# Point mutations in a nanobody designed against a Serratia toxin

The target is a toxin from Serratia.

Target sequence: MPIYKLSVLADEDIYHIVRYTLQHFGLTQAKRYHEELIKVFELLAQNAGLGAECHWVCQDMRRFQYKKHGIYIIKQGDEVLISRVLHQSMDIEALDFPT

Starting nanobody, numbered sequentially along the chain: ELQLVESGGGLVQAGGSLTVSCAASGFPIIISLVGWSRQAPGKERELVAGINFYDSTYYADTVKGRFTISRDNAKNTLYLQMNSLKPEDTAMYYCARFIGTGRPSLGSARYWGQGTQVTVSG

Predicted complex (target, then binder):
């Protein structure tokens, strides 16, 4: 079964998103959105060609939009690395993208 | 600044009980994958217990039924209640935060504390 990995920064991105959702919309919505993101990661692990190439970030980086967040991935052999999970409004030029 | 500080270890008689605590700072444990590992002298570190965002719990077979993991969100603190302790439970106990979802693994641990010693005498 194809698997995905989270970078340390992606893990922190997800915690920020879930913390924000918890604070503004409550625990039920936070759990729901976290589950939705996990399902998207599993889909991307099975179909790493989804999303658009974003060579301006990093060679071989792809970006998949889910709701208000861009999910940045790199295929690494039989695995997919989730590099970052960033709100669509963020200025990505100043950010690190783990590979 | 993520910190995990364990406390509550000590010397206890076989058959006794002990609770170890882990105070977390820099992240909310309620939305984290957290848990406990232990390492006895001369042995490999092993995962003992974990709890995820959905309150699903994991226990190693060697402690299942005797140990209970829990957390207090107001104090941002993780607990391990250990009952029916055996000499083979003697180890340094480490609190950890793991990357990923669902079930914790030693390979996914990214942050852990300095540990608290639990010694069970027969």
């Amino acid at each position: 079964m194809p698997i995905y990995k989270l970078s340390v920064l992606a893990d922190e991105d997800i915690y920020h998103i879930v913390r924000y959702t918890l604070q503004h919309f409550g625990l039920t919505q936070a759990k729901r959105y976290h589950e939705e993101l996990i399902k998207v990661f599993e889909l991307l692990a099975q179909n790493a060609g989804l999303g658009a190439e974003c060579h301006w970030v990093c060679q071989d980086m792809r970006r998949f939009q889910y709701k208000k967040h861009g999910i940045y991935i790199i295929k690494q052999g039989d695995e997919v690395l989730i590099s970052r999970v960033l709100h669509q409004s963020m200025d990505i030029e100043a950010l690190d993208f783990p590979t | 600044e993520l910190q995990l500080v364990e406390s509550g270890g000590g010397l206890v008689q076989a058959g006794g009980s002990l609770t170890v605590s882990c105070a977390a700072s820099g992240f909310p444990i309620i939305i984290s994958l957290v848990g406990w590992s232990r390492q006895a002298p001369g042995k490999e570190r092993e995962l003992v217990a974990g709890i995820n965002f959905y309150d699903s719990t994991y226990y190693a077979d060697t402690v299942k039924g005797r140990f209970t993991i829990s957390r207090d969100n107001a104090k941002n603190t993780l607990y391990l209640q250990m009952n029916s302790l055996k000499p083979e439970d003697t180890a340094m106990y480490y609190c950890a935060r793991f990357i990923g979802t669902g079930r914790p693994s030693l390979g996914s641990a990214r942050y852990w504390g300095q540990g608290t010693q639990v010694t069970v005498s027969g």

All structures and effects on binding described here are computed predictions rather than measurements.

## 1. G100S

G100S is predicted to leave the interaction with the target essentially alone. It adds a small hydroxyl side chain to the nanobody's CDR3, but neither version can be placed reliably on the toxin, so there are no contacts to compare. The starting design remains the incumbent, the best so far and the parent of the next variant.

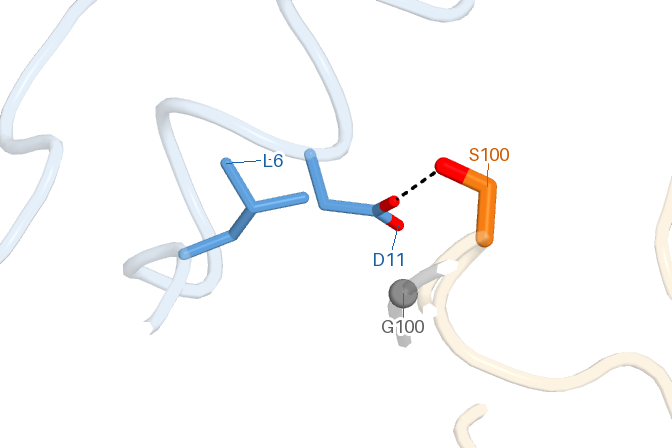
G100S, with the old residue in gray, the new one in orange and target residues Leu6 and Asp11 in blue. Only one of the repeated predictions is pictured each time, with dashes for its possible hydrogen bonds; some don't hold up in repeat predictions, and the text doesn't count them.

## 2. F53I

The predicted interaction between the target and the F53I variant benefits. With phenylalanine at this CDR2 position the nanobody has no well-defined placement, whereas Ile53 settles against the target's helical residues Lys31 and His34. A compact, branched hydrocarbon plausibly fits the lysine's aliphatic stem and the histidine ring better than a phenyl group does. This variant becomes the incumbent.

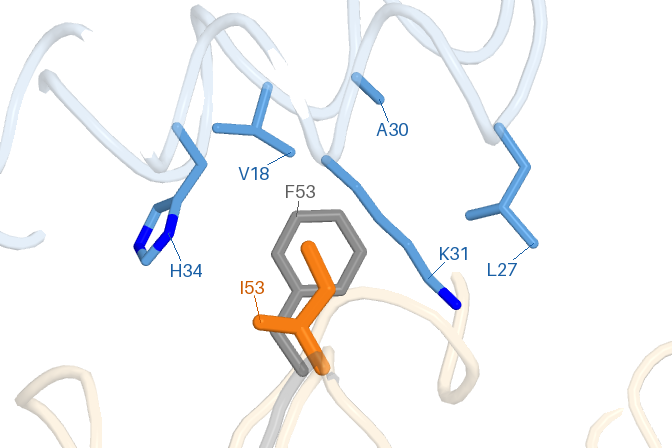
F53I beside target residues Val18, Leu27, Ala30, Lys31 and His34.

## 3. Y54V

For Y54V, predicted binding to the target is lower. In the incumbent, Tyr54 of CDR2 hydrogen-bonds to the target's His34 and lies against both His34 and Glu35. Valine has neither the ring's reach nor its hydroxyl, which may be why the variant loses its defined placement. Tyr54 is retained.

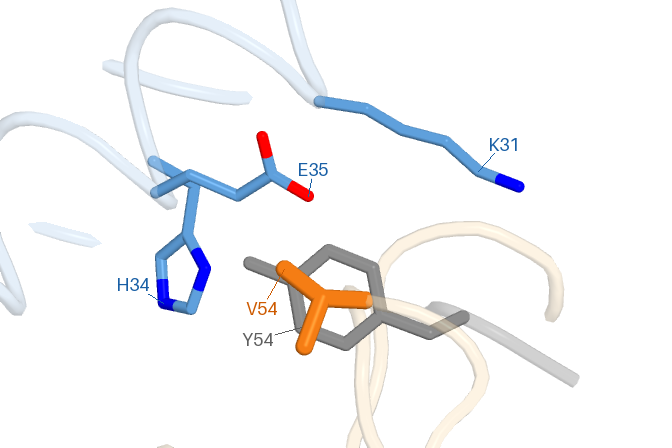
Y54V with target residues Lys31, His34 and Glu35.

## 4. I31F

The main point about I31F is that it weakens the modelled interaction. The nanobody's Ile31, in CDR1, rests on a largely aliphatic patch formed by the target's Val18, Arg19 and Leu22. With phenylalanine the arrangement of the complex becomes uncertain, suggesting that the rigid ring is a poor match for this patch. The mutation is discarded.

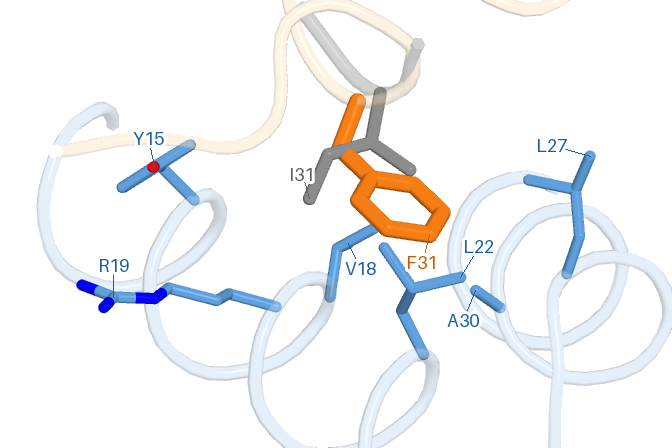
I31F overlaid on the incumbent's pose, near target residues including Val18, Arg19 and Leu22.

## 5. I53S

The computed interaction between the target and the I53S variant suffers. Serine removes most of the nonpolar surface that Ile53 presents to the target's Lys31 and His34, and no reliable binding mode remains. A short polar group probably cannot cover the same area. Isoleucine stays.

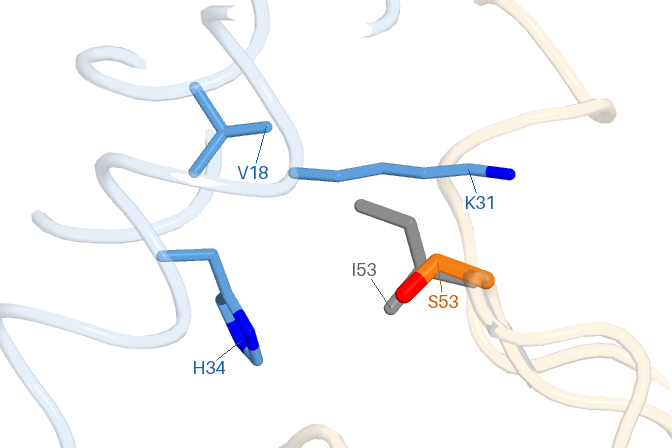
I53S superimposed on the incumbent's pose, with target residues Val18, Lys31 and His34.

## 6. I53W

For I53W, binding is expected to be lower. Tryptophan offers more hydrophobic surface than isoleucine, yet the fit against the target's Lys31 and His34 gives way to an uncertain placement. Taken with serine and phenylalanine, this suggests a site that selects for size and shape. The incumbent is unchanged.

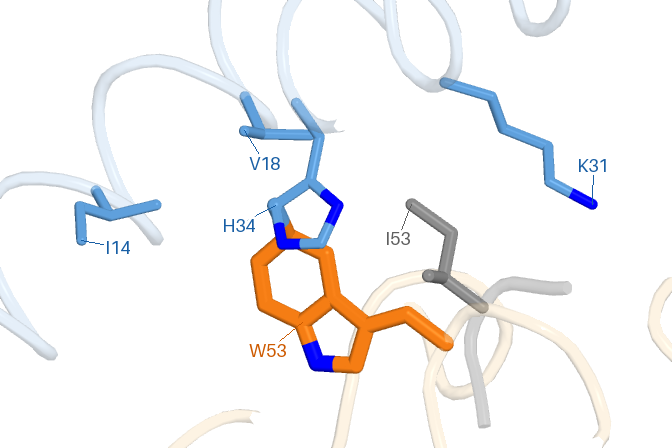
I53W among target residues Ile14, Val18, Lys31 and His34.

## 7. I31V

I31V weakens the predicted interaction with the target. Valine keeps the β-branch of isoleucine and lacks just one carbon, but the nanobody no longer docks convincingly. That carbon may be needed to span the target's Val18, Arg19 and Leu22, so that shrinking the side chain is costly, as is enlarging it. The nanobody keeps Ile31.

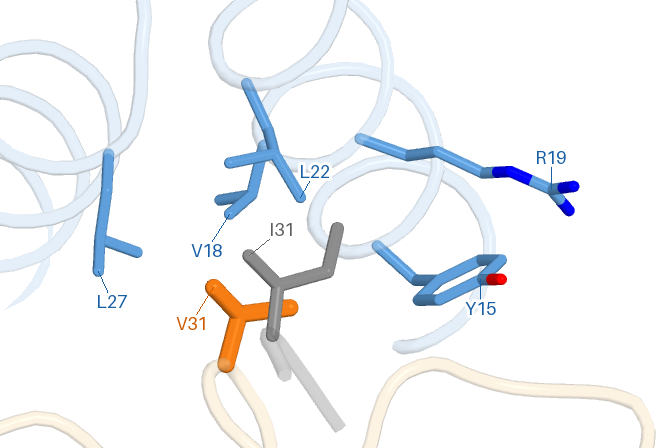
I31V with target residues Tyr15, Val18, Arg19, Leu22 and Leu27.

## 8. D55W

The modelled interaction between the target and the D55W variant suffers badly. Asp55 of CDR2 only grazes the target's Lys31, yet tryptophan here leaves the complex without a dependable geometry. So slight a contact does not explain so large a loss. Removing a negative charge near the lysine and adding a bulky ring could both contribute. Asp55 is kept.

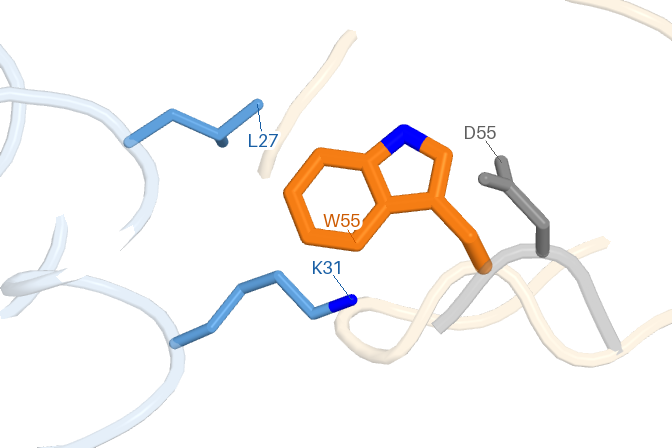
D55W near target residues Leu27 and Lys31.

## 9. S32E

For S32E, computed binding to the target is lower. Ser32 of CDR1 makes marginal contact with the target's Tyr15, and the glutamate variant cannot be positioned with confidence. One possible reason is that a carboxylate beside the aromatic ring would shed water without enough compensation. The mutation is not carried forward.

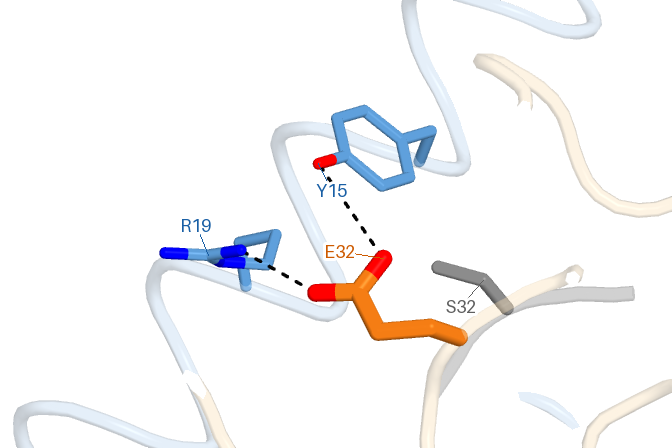
S32E beside target residues Tyr15 and Arg19.

## 10. I53K

The thing to know about I53K is that it greatly weakens the predicted interaction. It puts a positive charge where isoleucine meets the target's Lys31 and His34, and the nanobody's placement becomes unresolved. Repulsion between the lysines probably compounds the loss of a compact nonpolar contact. The incumbent stands.

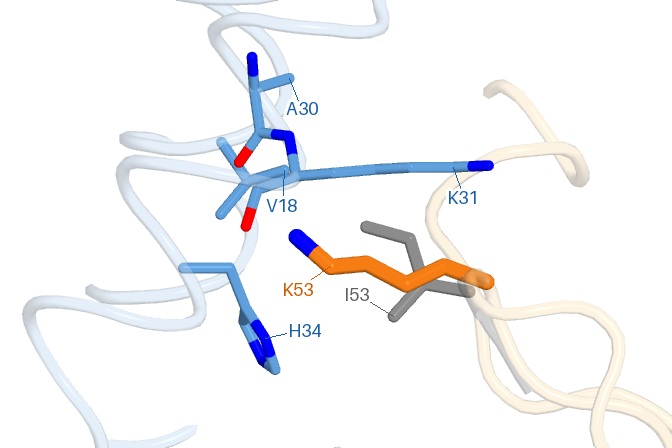
I53K laid onto the incumbent's pose, with target residues Val18, Ala30, Lys31 and His34.

## 11. S32I

The interaction between the target and the S32I variant is predicted to benefit. Where serine merely brushes the target's Tyr15, isoleucine packs against it. Together with the glutamate result, this suggests that the ring is better served by a hydrocarbon neighbour than by a polar or charged one. S32I joins F53I in the new incumbent.

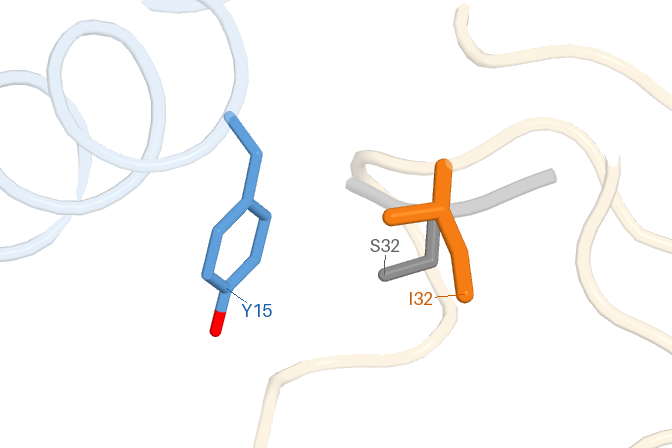
S32I and target residue Tyr15.

## 12. R110Y

For R110Y, predicted binding is about steady. Arg110 of CDR3 forms a salt bridge with the target's Glu12, while tyrosine instead contacts the target's Val8 and hydrogen-bonds to Asp11. The nanobody's Ile99 also gains contact with the target's Leu6. These gains appear to offset the lost ion pair without exceeding it, and the incumbent keeps Arg110.

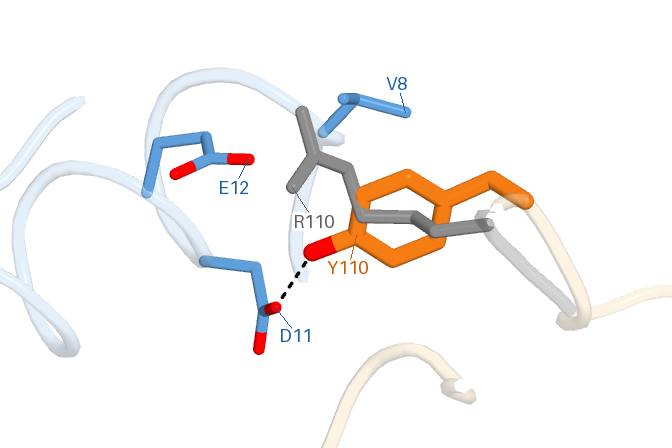
R110Y with target residues Val8, Asp11 and Glu12.

## 13. I31L

I31L weakens the computed interaction with the target. The nanobody's Ile31 sits against the target's Tyr15, Val18, Arg19 and Leu22, whereas leucine meets the target's Lys31 in a shifted binding mode. The nanobody's Gly26 and Pro28 lose their contacts with the target's Arg19, and its Ile30 parts from the target's Leu27.

In exchange, the nanobody's Phe27 reaches the target's Val18 and Arg19, and its Leu2 makes a backbone hydrogen bond to the target's Tyr15. Because leucine and isoleucine are isomers, the position of the branch seems to matter as well as volume. The variant is set aside.

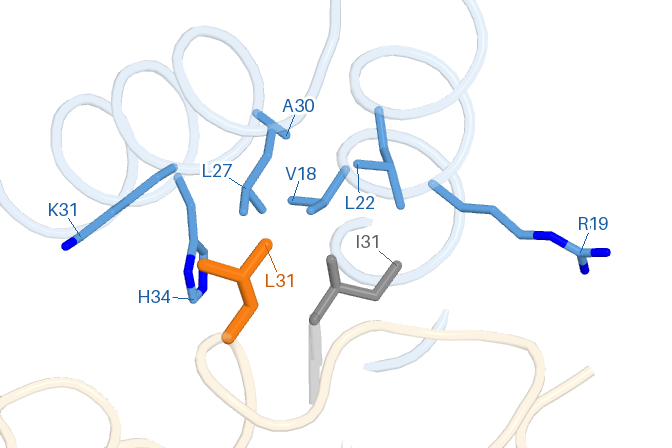
I31L with target residues including Val18, Arg19, Leu22 and Lys31.

## 14. I53F

The predicted interaction between the target and the I53F variant suffers. Restored alongside Ile32, the original phenylalanine now has a defined position, touching the target's Val18 and Ala30 as well as Lys31 and His34. However, the nanobody's Ile31 loses contact with the target's Leu22. The ring may gain its wider footprint by disturbing the fit nearby. Ile53 is retained.

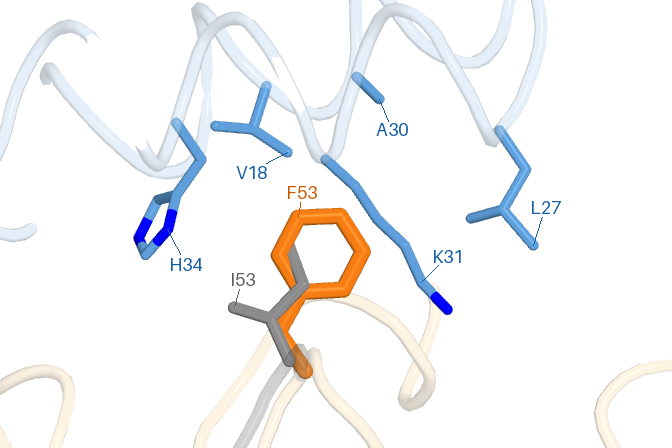
I53F among target residues Val18, Leu27, Ala30, Lys31 and His34.

## 15. Y54V

For Y54V, now made in the presence of Ile32, modelled binding is again lower. Tyr54 lies along the target's His34 and Glu35, hydrogen-bonding to the former and to the backbone of the latter. Valine keeps only a glancing contact with Glu35.

Elsewhere, the nanobody's Pro28 and Ile31 separate from the target's Arg19 and Leu22 respectively, and its Gly100 loses a backbone hydrogen bond to the target's Asp11. Tyr54 thus appears to help seat the other loops, and it stays.

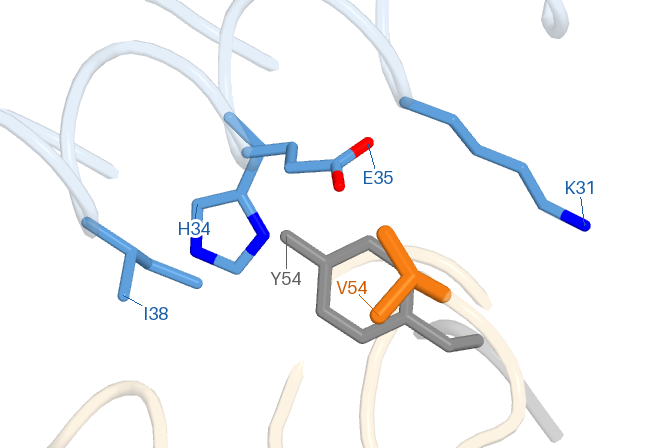
Y54V beside target residues Lys31, His34, Glu35 and Ile38.

## 16. G100Y

The main point about G100Y is that it strengthens the predicted interaction. Tyr100 preserves glycine's backbone hydrogen bond to the target's Asp11 and lays its ring against His34 and Ile38, taking over contacts previously made by the nanobody's Thr101. Neighbouring Ile99 gains contact with Leu6 on a target strand.

The ring probably covers this helical surface better than threonine does. Serine offered no such reach, although it was tried in a design with no settled placement. G100Y enters the incumbent.

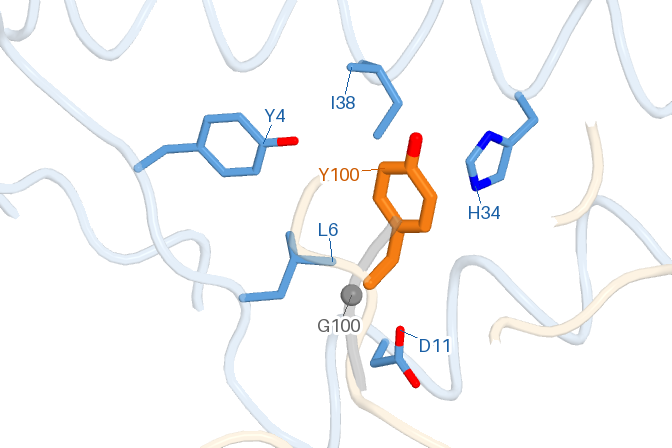
G100Y with target residues Tyr4, Leu6, Asp11, His34 and Ile38.

## 17. P28L

The computed interaction between the target and the P28L variant benefits greatly. Pro28 of CDR1 touches the target's Tyr15, Arg19 and Leu22, while Leu28 rests on Arg19 and forms a backbone hydrogen bond to Tyr15. The nanobody's Gly26 gives up its backbone hydrogen bond to the target's Arg19, and its Ile31 leaves the target's Leu22.

Replacing proline frees a backbone amide and relaxes a conformational constraint, so the gain may owe more to the main chain than to leucine itself. This variant alone cannot separate the two effects. It becomes the incumbent.

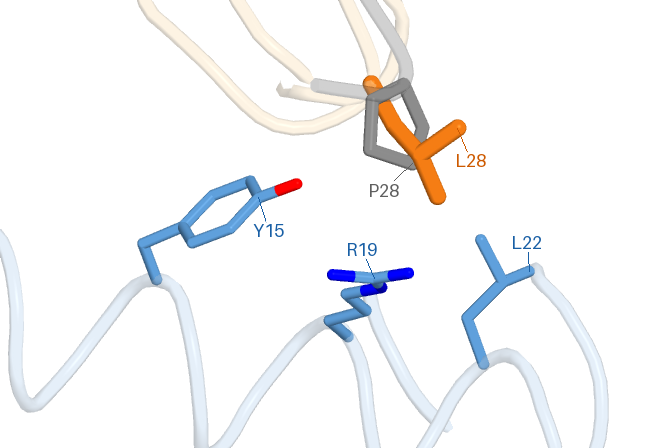
P28L near target residues Tyr15, Arg19 and Leu22.

## 18. I53Q

For I53Q, predicted binding is much lower. Glutamine keeps contact with the target's His34 and adds a hydrogen bond to it, but loses isoleucine's packing against Lys31. Salt bridges from the nanobody's Asp55 and Arg97 to the target's Lys31 and Glu12 respectively also disappear, as does the contact between its Ile99 and the target's Leu6.

New contacts from the nanobody's Tyr100 to the target's Ile14 and Tyr15 do not compensate. A polar amide seems a poor substitute for a well-fitted hydrocarbon here, and the mutation is rejected.

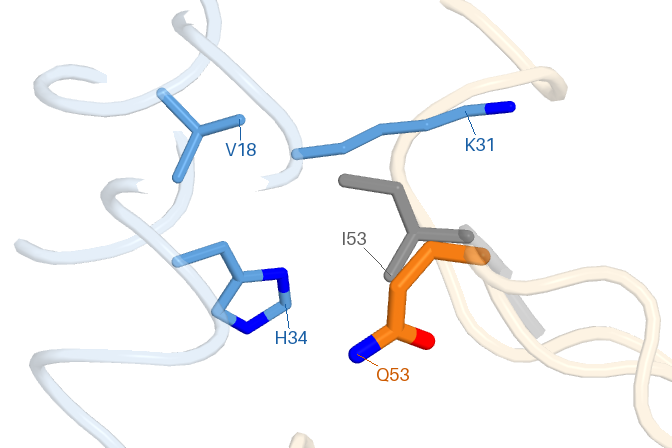
I53Q with target residues Val18, Lys31 and His34.

## The final design and what the target favors

The best design carries P28L, S32I, F53I and G100Y. It is predicted to bind far better than the starting nanobody, through a confidently modelled interface.

Final sequence: ELQLVESGGGLVQAGGSLTVSCAASGFLIIIILVGWSRQAPGKERELVAGINIYDSTYYADTVKGRFTISRDNAKNTLYLQMNSLKPEDTAMYYCARFIYTGRPSLGSARYWGQGTQVTVSG

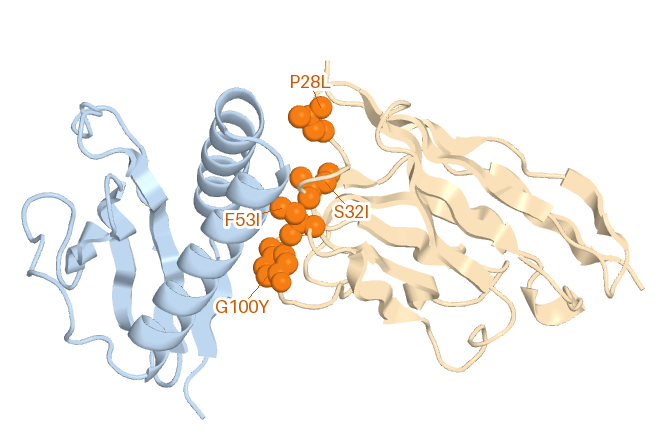
The final complex, with the target in pale blue, the nanobody in pale orange and the side chains that differ from the start as orange spheres.

In CDR1, the predictions favor aliphatic side chains against the target's Tyr15, Val18 and Arg19. Nanobody position 31 prefers isoleucine to valine, leucine or phenylalanine, position 32 prefers isoleucine to serine or glutamate, and position 28 prefers leucine to proline. The nanobody's Phe27 and Ile30 also touch the target's Tyr15 and Leu27 respectively, but were not varied.

In CDR2, which faces the target's Lys31, His34 and Glu35, they favor a compact hydrophobic isoleucine at 53, a tyrosine that both packs and hydrogen-bonds at 54, and an aspartate at 55 to pair with the lysine.

In CDR3, they favor tyrosine at 100 to cover the target's His34 and Ile38. The nanobody's Ile99 lies against the target's Leu6, Val8 and Asp11, while its Arg97 and Arg110 form salt bridges with the target's Asp11 and Glu12, although tyrosine serves about equally well at 110.

The predictions argue against aromatic, polar or positively charged replacements at nanobody position 53, valine at 54 and tryptophan at 55. They also caution against assuming that a conservative substitution is harmless, or that a wider set of contacts means a better fit.